# Sequence changes in a minibinder against an ATP-binding protein

The target is an ATP-binding protein, or possibly one domain of it.

Target sequence: MESEVGALSLRAMGWARSFSVHRGAREARRWSLEHLDALKWTAQAPDTVHSILLTVSELVTNAHVHAGSTAQLVLTWDGRCLHVSVADSDPFLPAPGEAGTGATSGRGLAIVDALADDWDAHAFHGGKTITACFHPTDGPSPHITHGSGGWREPGR

Starting binder sequence: MKERFEKIKAKIKAKDSDEPINITIEFRRIGEDQFEFVVTASKGNRPEAIKPMARLVSILLRELR

In silico complex, binder last:
Amino acid sequence: MESEVGALSLRAMGWARSFSVHRGAREARRWSLEHLDALKWTAQAPDTVHSILLTVSELVTNAHVHAGSTAQLVLTWDGRCLHVSVADSDPFLPAPGEAGTGATSGRGLAIVDALADDWDAHAFHGGKTITACFHPTDGPSPHITHGSGGWREPGR
Amino acid sequence: MKERFEKIKAKIKAKDSDEPINITIEFRRIGEDQFEFVVTASKGNRPEAIKPMARLVSILLRELR
């Protein structure tokens, strides 16, 4: 195998695509599944794949419905986690505790919060990016929760 | 049929270090508004690198369509 020199860095791979409001979340989900099928672990973790696809749907719909914006979808596999990132043109960040109806995203972010191991939002250059991450539950890596309740692991 | 990859390099400030995170994105177009990419970063497995990398890829989608 090659030397550790190249292995000292993060190595990730992925796919990116723009989804105009005319393509809809169904197209984004189909596209995502086609690429996820190329990863070695996805056949062994169908629940994780379904959570990723639902998250893609919710985030793309959020961009289209709330921001009136093309959704720029990025899928990144870093060897441990699958990251779903969606960028849109609305820099208004979702407020904590407003996962319901009304202010920003409605029910989509409540679903993402329930499904992802972690997520956040970041405003940039006239828009925002929402990124969620998923660890395969049946993969070789241990299950990692994002520190919320689900207390199967006592302090030691 | 592997197409030729293009390469972009960037430096990102690390949160708790004087050393920047060096990011290299190798990408190729696989359709009108879509790309495949491979990313390497000088500090392995740093969560801090994932978000700047995703932001750079989003910029690529806008600029290079």
């Amino acid at each position: 195998m090659e030397s550790e020199v190249g292995a000292l860095s993060l190595r990730a791979m992925g796919w990116a695509r723009s989804f105009s409001v005319h393509r809809g979340a169904r197209e984004a989900r189909r596209w995502s599944l086609e690429h996820l099928d190329a990863l070695k672990w996805t056949a062994q973790a169908p629940d994780t794949v379904h959570s990723i696809l639902l998250t893609v749907s919710e985030l793309v719909t959020n961009a289209h419905v709330h921001a009136g914006s093309t959704a720029q979808l990025v899928l990144t596999w870093d060897g441990r986690c699958l990251h779903v990132s969606v960028a849109d043109s609305d820099p208004f960040l979702p407020a904590p505790g407003e996962a319901g109806t009304g202010a920003t995203s409605g029910r989509g972010l409540a679903i993402v919060d329930a499904l992802a191991d972690d997520w956040d939002a970041h405003a940039f250059h006239g828009g925002k990016t929402i990124t969620a991450c998923f660890h395969p539950t049946d993969g070789p890596s241990p299950h990692i929760t994002h520190g919320s309740g689900g207390w199967r692991e006592p302090g030691r | 049929m592997k197409e030729r990859f293009e390469k972009i390099k960037a430096k990102i400030k690390a949160k708790d270090s004087d050393e920047p995170i060096n990011i290299t994105i190798e990408f190729r177009r696989i359709g009108e508004d879509q790309f495949e990419f491979v990313v390497t970063a000088s500090k392995g497995n740093r969560p801090e690198a994932i978000k700047p990398m995703a932001r750079l890829v989003s910029i690529l989608l806008r600029e290079l369509r």

All structures and binding outcomes described here are computed predictions, and none has been measured.

## Design 1: S42L, R46W, K51M

Benchmarked against the starting binder, the first incumbent, the S42L/R46W/K51M variant ranks about equally for predicted binding. It adopts a different pose, with binder W46 resting on target L8 and binder L42 only grazing target A7. Methionine at helix position 51 gives up the lysine's salt bridge to target D120. The new hydrophobic contact may offset that loss. None of the changes is kept.

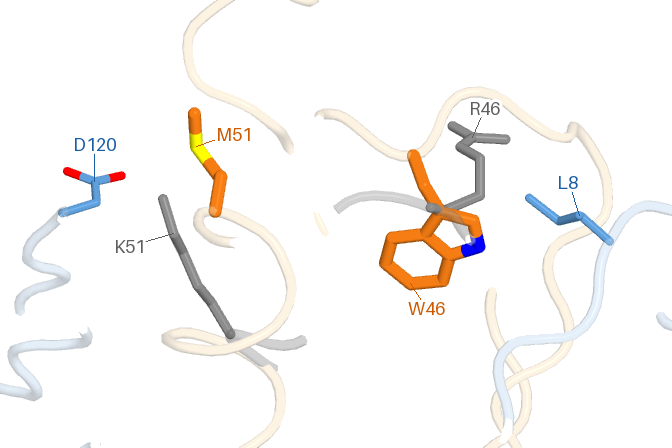
R46W and K51M are shown with target L8 and D120, with old side chains in gray, new ones in orange and target residues in blue. Dashes in these pictures mark polar contacts in a single prediction; the text follows the consensus of the predictions, so the two can differ.

## Design 2: S58R, L61E

For S58R with L61E, the prediction is a regression from the incumbent. Binder L61 lies against target A16, R17 and Q72, whereas glutamate retains only Q72. Binder R58 reaches target F124, and the pose shifts, moving the backbone hydrogen bond of binder D33 from target S18 to A16. A charge probably substitutes poorly for leucine's nonpolar packing, although the bulk of arginine could also be responsible.

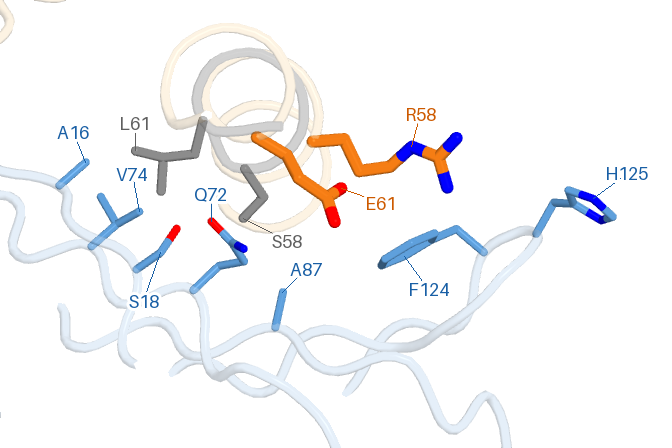
L61E and S58R are shown with target residues including A16, Q72 and F124.

## Design 3: D33P, F37Y, A41L

Together, D33P, F37Y and A41L appear to impair predicted binding. Proline in the binder loop has no amide hydrogen, and the backbone hydrogen bond to target S18 disappears. Binder Y37 preserves the ring's contacts with target M13, G14, W15 and V74 and adds hydrogen bonds to target T76 and the L75 backbone. Binder L41 stays on target L10 but loses the bond to S9. The hydroxyl's gains may be too small to repay these losses.

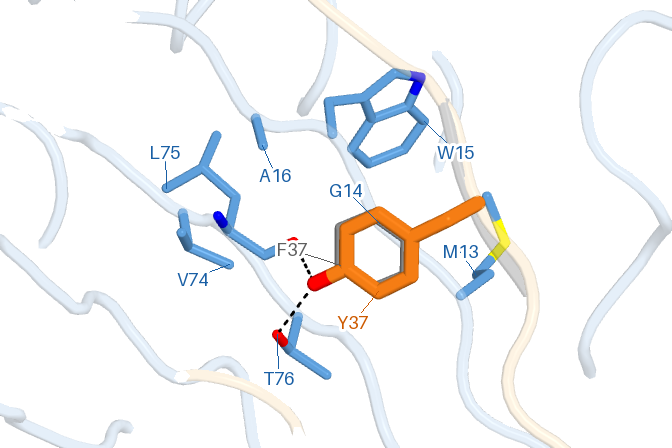
F37Y is shown with target M13 to A16 and V74 to T76.

## Design 4: S58N, L61Q

The modelled interface for S58N with L61Q is worse than the incumbent's. Binder N58 only brushes target A87, and glutamine at position 61 holds none of the leucine's contacts. The pose shifts, separating binder Q34 from target R17 and W31. Since neutral replacements also fare poorly here, lost nonpolar packing is a more plausible common cause than charge alone.

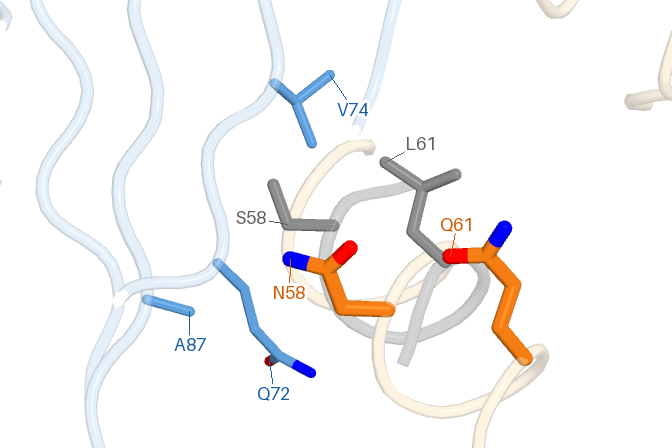
L61Q and S58N are shown with target Q72, V74 and A87, with the old binder superimposed on the new pose.

## Design 5: V39L, A54M, L61Y

Compared with the incumbent, the V39L/A54M/L61Y variant ranks lower for predicted binding. Binder M54 gains contact with target T76 and H83, while binder Y61 keeps target A16 and Q72 but leaves R17. The backbone partner of binder position 39 moves from target A12 to L10, and that of binder D33 from target S18 to A16. The larger side chains may fit only if the binder's strand slides along the target's.

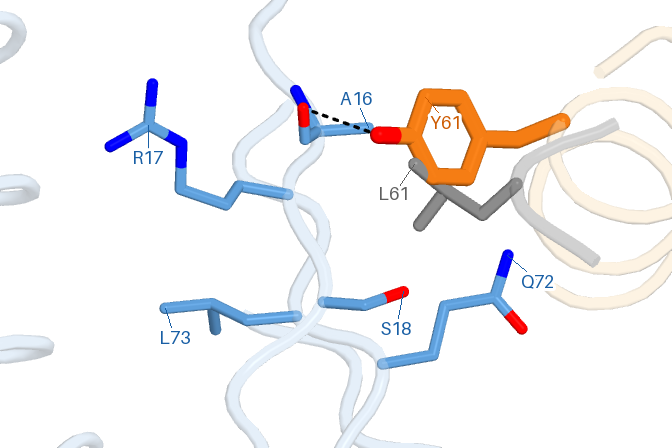
L61Y is shown with target A16, R17, S18, Q72 and L73.

## Design 6: F37L, K51S

F37L with K51S registers as a step down in computed binding. The ring of binder F37 contacts target M13, G14, W15 and V74, and its backbone pairs with G14. In the new pose, leucine instead touches and pairs with target A12. Binder S51 forms no lasting contact in place of the salt bridge to target D120. Design 1 loses that bridge without a net penalty, making the missing ring the likelier cause.

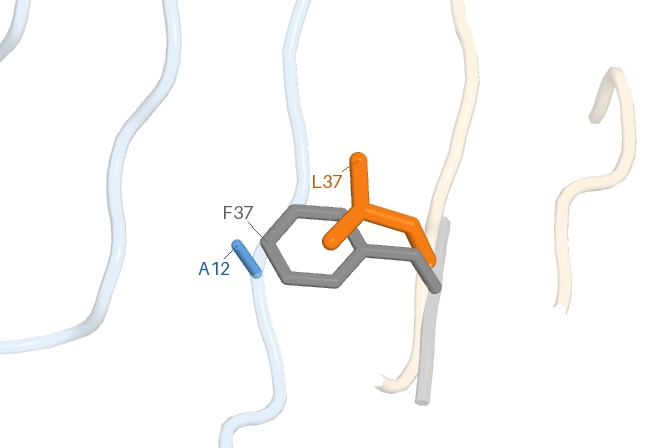
F37L is shown with target A12, with the old binder overlaid on the new pose.

## Design 7: D33W, S58Y

D33W and S58Y together are predicted to weaken binding. Both aromatics find partners: binder W33 lies against target R17 and W31, and binder Y58 against target Q72. However, the strand pairing slips, with binder position 33 bonding to target A16 instead of S18, and binder F35 to target G14 instead of A16. The added packing seems not to compensate for this displacement.

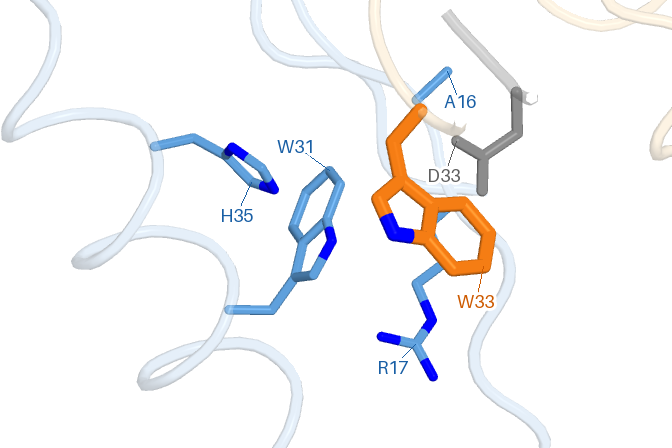
D33W is shown with target A16, R17, W31 and H35, with the old binder superimposed on the new pose.

## Design 8: S42D, A49G

The predicted interface for S42D with A49G is about as good as the incumbent's. Binder S42 and A49 only skim target S9 and L10, respectively, and their replacements make no persistent contact. Elsewhere, binder M53 loses its packing with target T76, and binder R55 with target F124, at no evident cost. Both changed positions seem peripheral, and the incumbent stands.

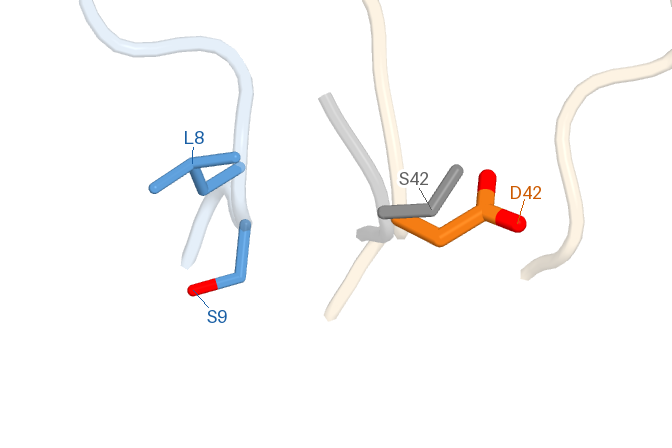
S42D is shown with target L8 and S9.

## Design 9: K51D, I59R

Benchmarked against the incumbent, the K51D/I59R variant ranks higher for predicted binding. Binder position 51 trades its salt bridge with target D120 for hydrogen bonds to target H122 and T131, along with packing against H122. A short carboxylate plausibly suits these histidine and threonine donors. Binder F35 also settles against target A16, and binder S58 against target Q72. Neither residue at binder position 59 engages the target steadily, although an indirect contribution remains possible. Both changes are carried forward.

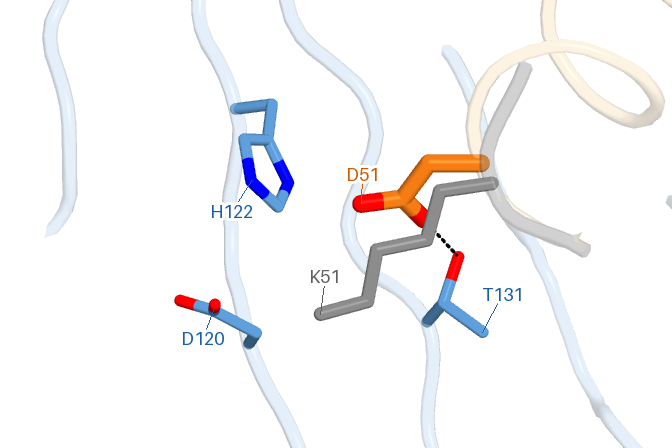
K51D is shown with target D120, H122 and T131.

## Design 10: V39A, S58A

For V39A with S58A, the prediction is a large regression from the new incumbent. The binder docks differently: its position 39 pairs with target L10 instead of A12, and its position 58 moves from target Q72 to V74. The same strand slip accompanies V39L. Valine's size and preference for strands may therefore help set the alignment, though neither design changes it alone.

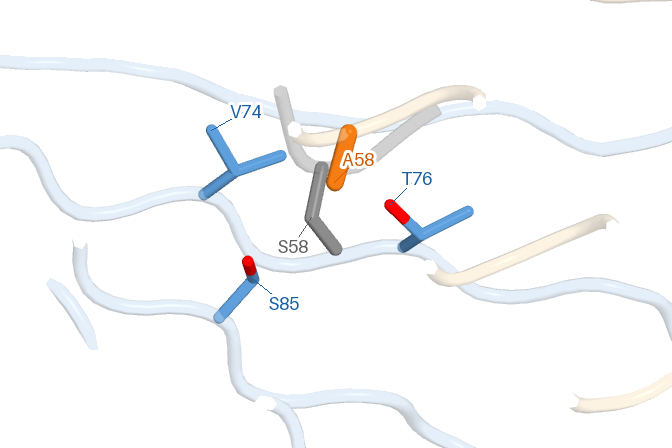
S58A is shown with target V74, T76 and S85, with the old binder overlaid on the new pose.

## Design 11: A49P, V57L

A49P with V57L appears to impair predicted binding severely. In a different pose, binder L57 meets target T76 and H83, whereas valine sits on target V74. Binder P49 loses the alanine's faint contact with target L10. Proline may distort the binder helix, or leucine may be too large for the space over target V74, and this design cannot distinguish the two.

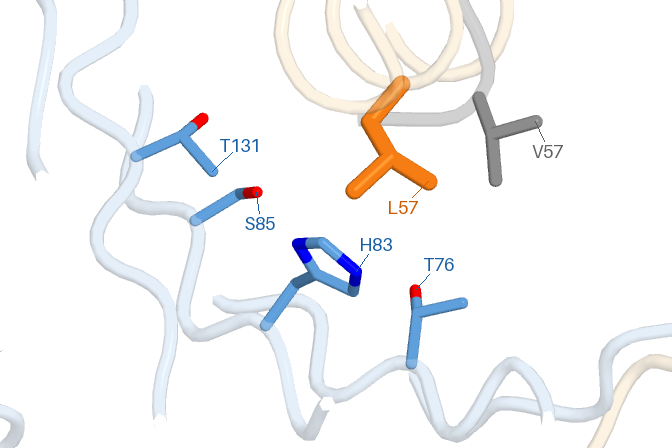
V57L is shown with target T76, H83, S85 and T131, with the old binder superimposed on the new pose.

## Design 12: Q34A, A41G, S58G

The computed interface for Q34A, A41G and S58G is roughly on a par with the incumbent's. Binder A34 still touches target R17 but cannot hydrogen-bond to W31. Binder G41 retains backbone pairing with target L10, and binder G58 largely withdraws from target Q72. New interactions, including a salt bridge from binder E32 to target R23, may balance the trimmed side chains. The changes are not retained.

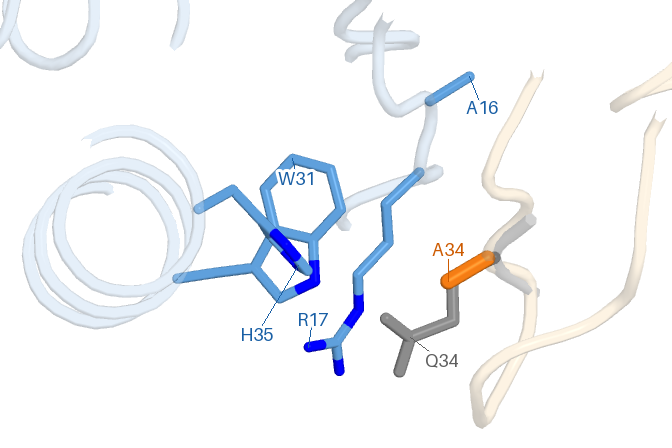
Q34A is shown with target A16, R17, W31 and H35.

## Design 13: E32R, R62V

Set against the incumbent, the E32R/R62V variant ranks far lower for predicted binding. The pose changes, and binder position 62 moves from target Q72 to A87. Binder E32 lightly touches target R17, whereas arginine finds no stable partner. Repulsion from R17 and valine's shorter reach and weaker helix preference are possible causes, but these modest contacts do not explain the size of the drop.

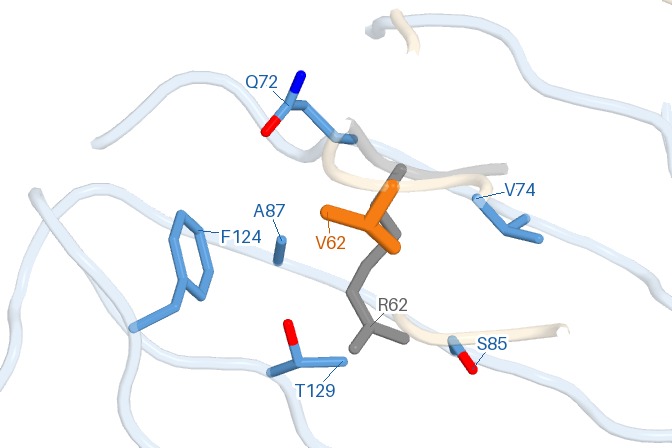
R62V is shown with target residues including Q72, A87 and F124, with the old binder overlaid on the new pose.

## Design 14: E36R, V57A, L60I

The combination of E36R, V57A and L60I is a predicted improvement on the incumbent. Binder R36 lies against target W15, which glutamate scarcely reaches, and a long cationic side chain generally suits an indole ring. Binder A57 keeps contact with target V74 using less bulk, while binder position 60 remains off the interface. Binder M53 moves from target T76 to L10, binder A41 loses its packing on that leucine, and binder D51 loses its bond to target T131. No single change can be credited, and all three are carried forward.

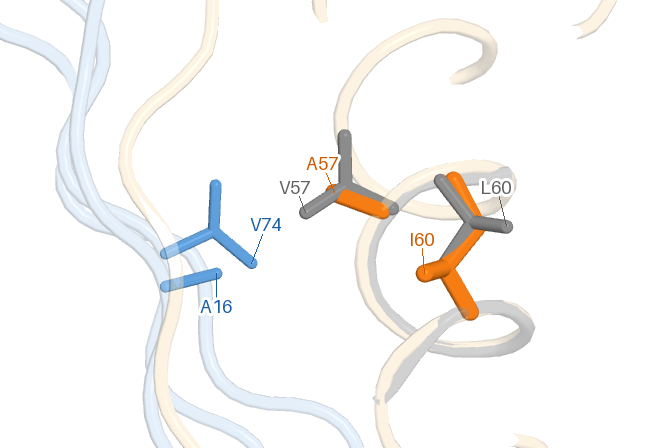
V57A and L60I are shown with target A16 and V74.

## Design 15: D33E, F35K, R55K

D33E, F35K and R55K together are expected to weaken binding greatly. Binder E33 gains salt bridges to target R17 and R23, and binder position 55 exchanges packing on target F124 for a bridge to D120. Binder K35 keeps the backbone bond to target A16 but loses the ring's packing there. Packing also disappears between binder V39, D51 and A57 and target A12, H122 and V74, respectively. Added ion pairs seem a poor substitute for this close fit.

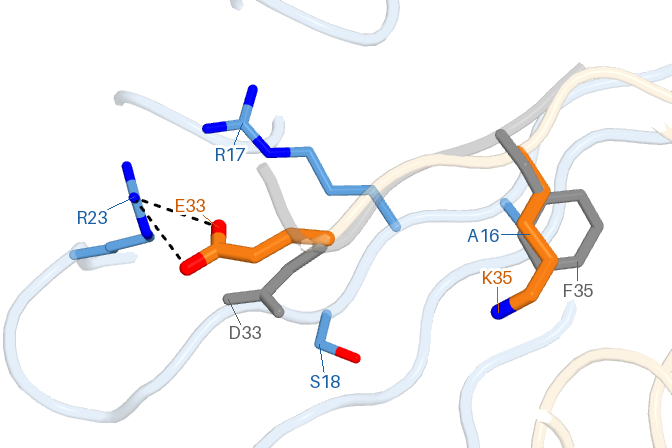
D33E and F35K are shown with target A16, R17, S18 and R23.

## Design 16: Q34E, T40V

The modelled interface for Q34E with T40V is about equal to the incumbent's. Binder E34, similar in shape to glutamine, preserves both the contact with target R17 and the hydrogen bond to target W31. Binder V40 sits more fully against target R11 than threonine does, without evident benefit. Neither change is kept.

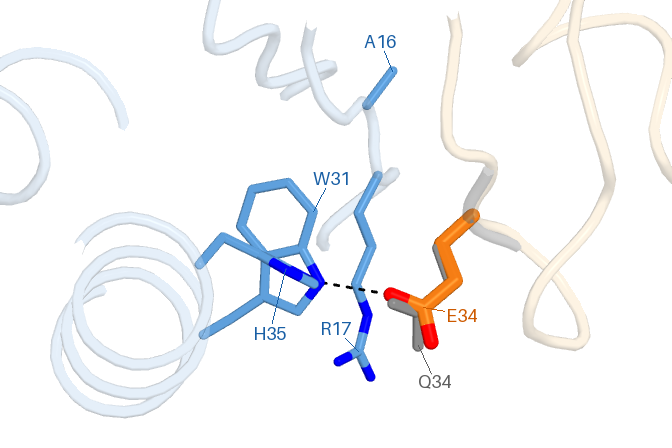
Q34E is shown with target A16, R17, W31 and H35.

## Final design: E36R, K51D, V57A, I59R, L60I

Design 14, which includes the changes from design 9, is the best overall. It ranks far above the starting binder for predicted binding, and its interface is modelled with confidence.

Final binder sequence: MKERFEKIKAKIKAKDSDEPINITIEFRRIGEDQFRFVVTASKGNRPEAIDPMARLASRILRELR

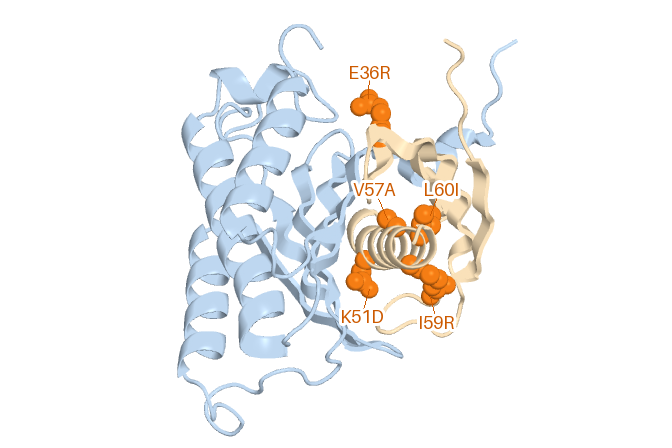
The whole final complex is shown with the target in pale blue, the binder in pale orange and side chains that differ from the start as orange spheres.

## What the predictions favor against this target

The predictions favor a binder strand paired with the target's strand in a particular alignment. Binder D33, F35, F37, V39, A41 and K43 form backbone hydrogen bonds with target S18, A16, G14, A12, L10 and L8, respectively. The preferred binder strand has phenylalanines at 35 and 37, valine at 39 and arginine at 36 beside target W15. Binder positions 34, 40 and 42 tolerate the replacements tried. All these side-chain preferences are inferred from combined changes.

Along the binder helix, the favored residues are aspartate at 51 facing target H122, arginine at 55 against target F124, and small side chains at 57 and 58 over target V74 and Q72. Leucine at binder position 61 covers target A16, R17 and Q72, and binder R62 also reaches Q72.

The predictions disfavor designs with polar replacements for binder L61 or F35, added bulk at binder positions 57 and 58, or proline at 33 or 49. They also argue against gaining a salt bridge or aromatic contact at the expense of existing packing or the alignment of the paired strands.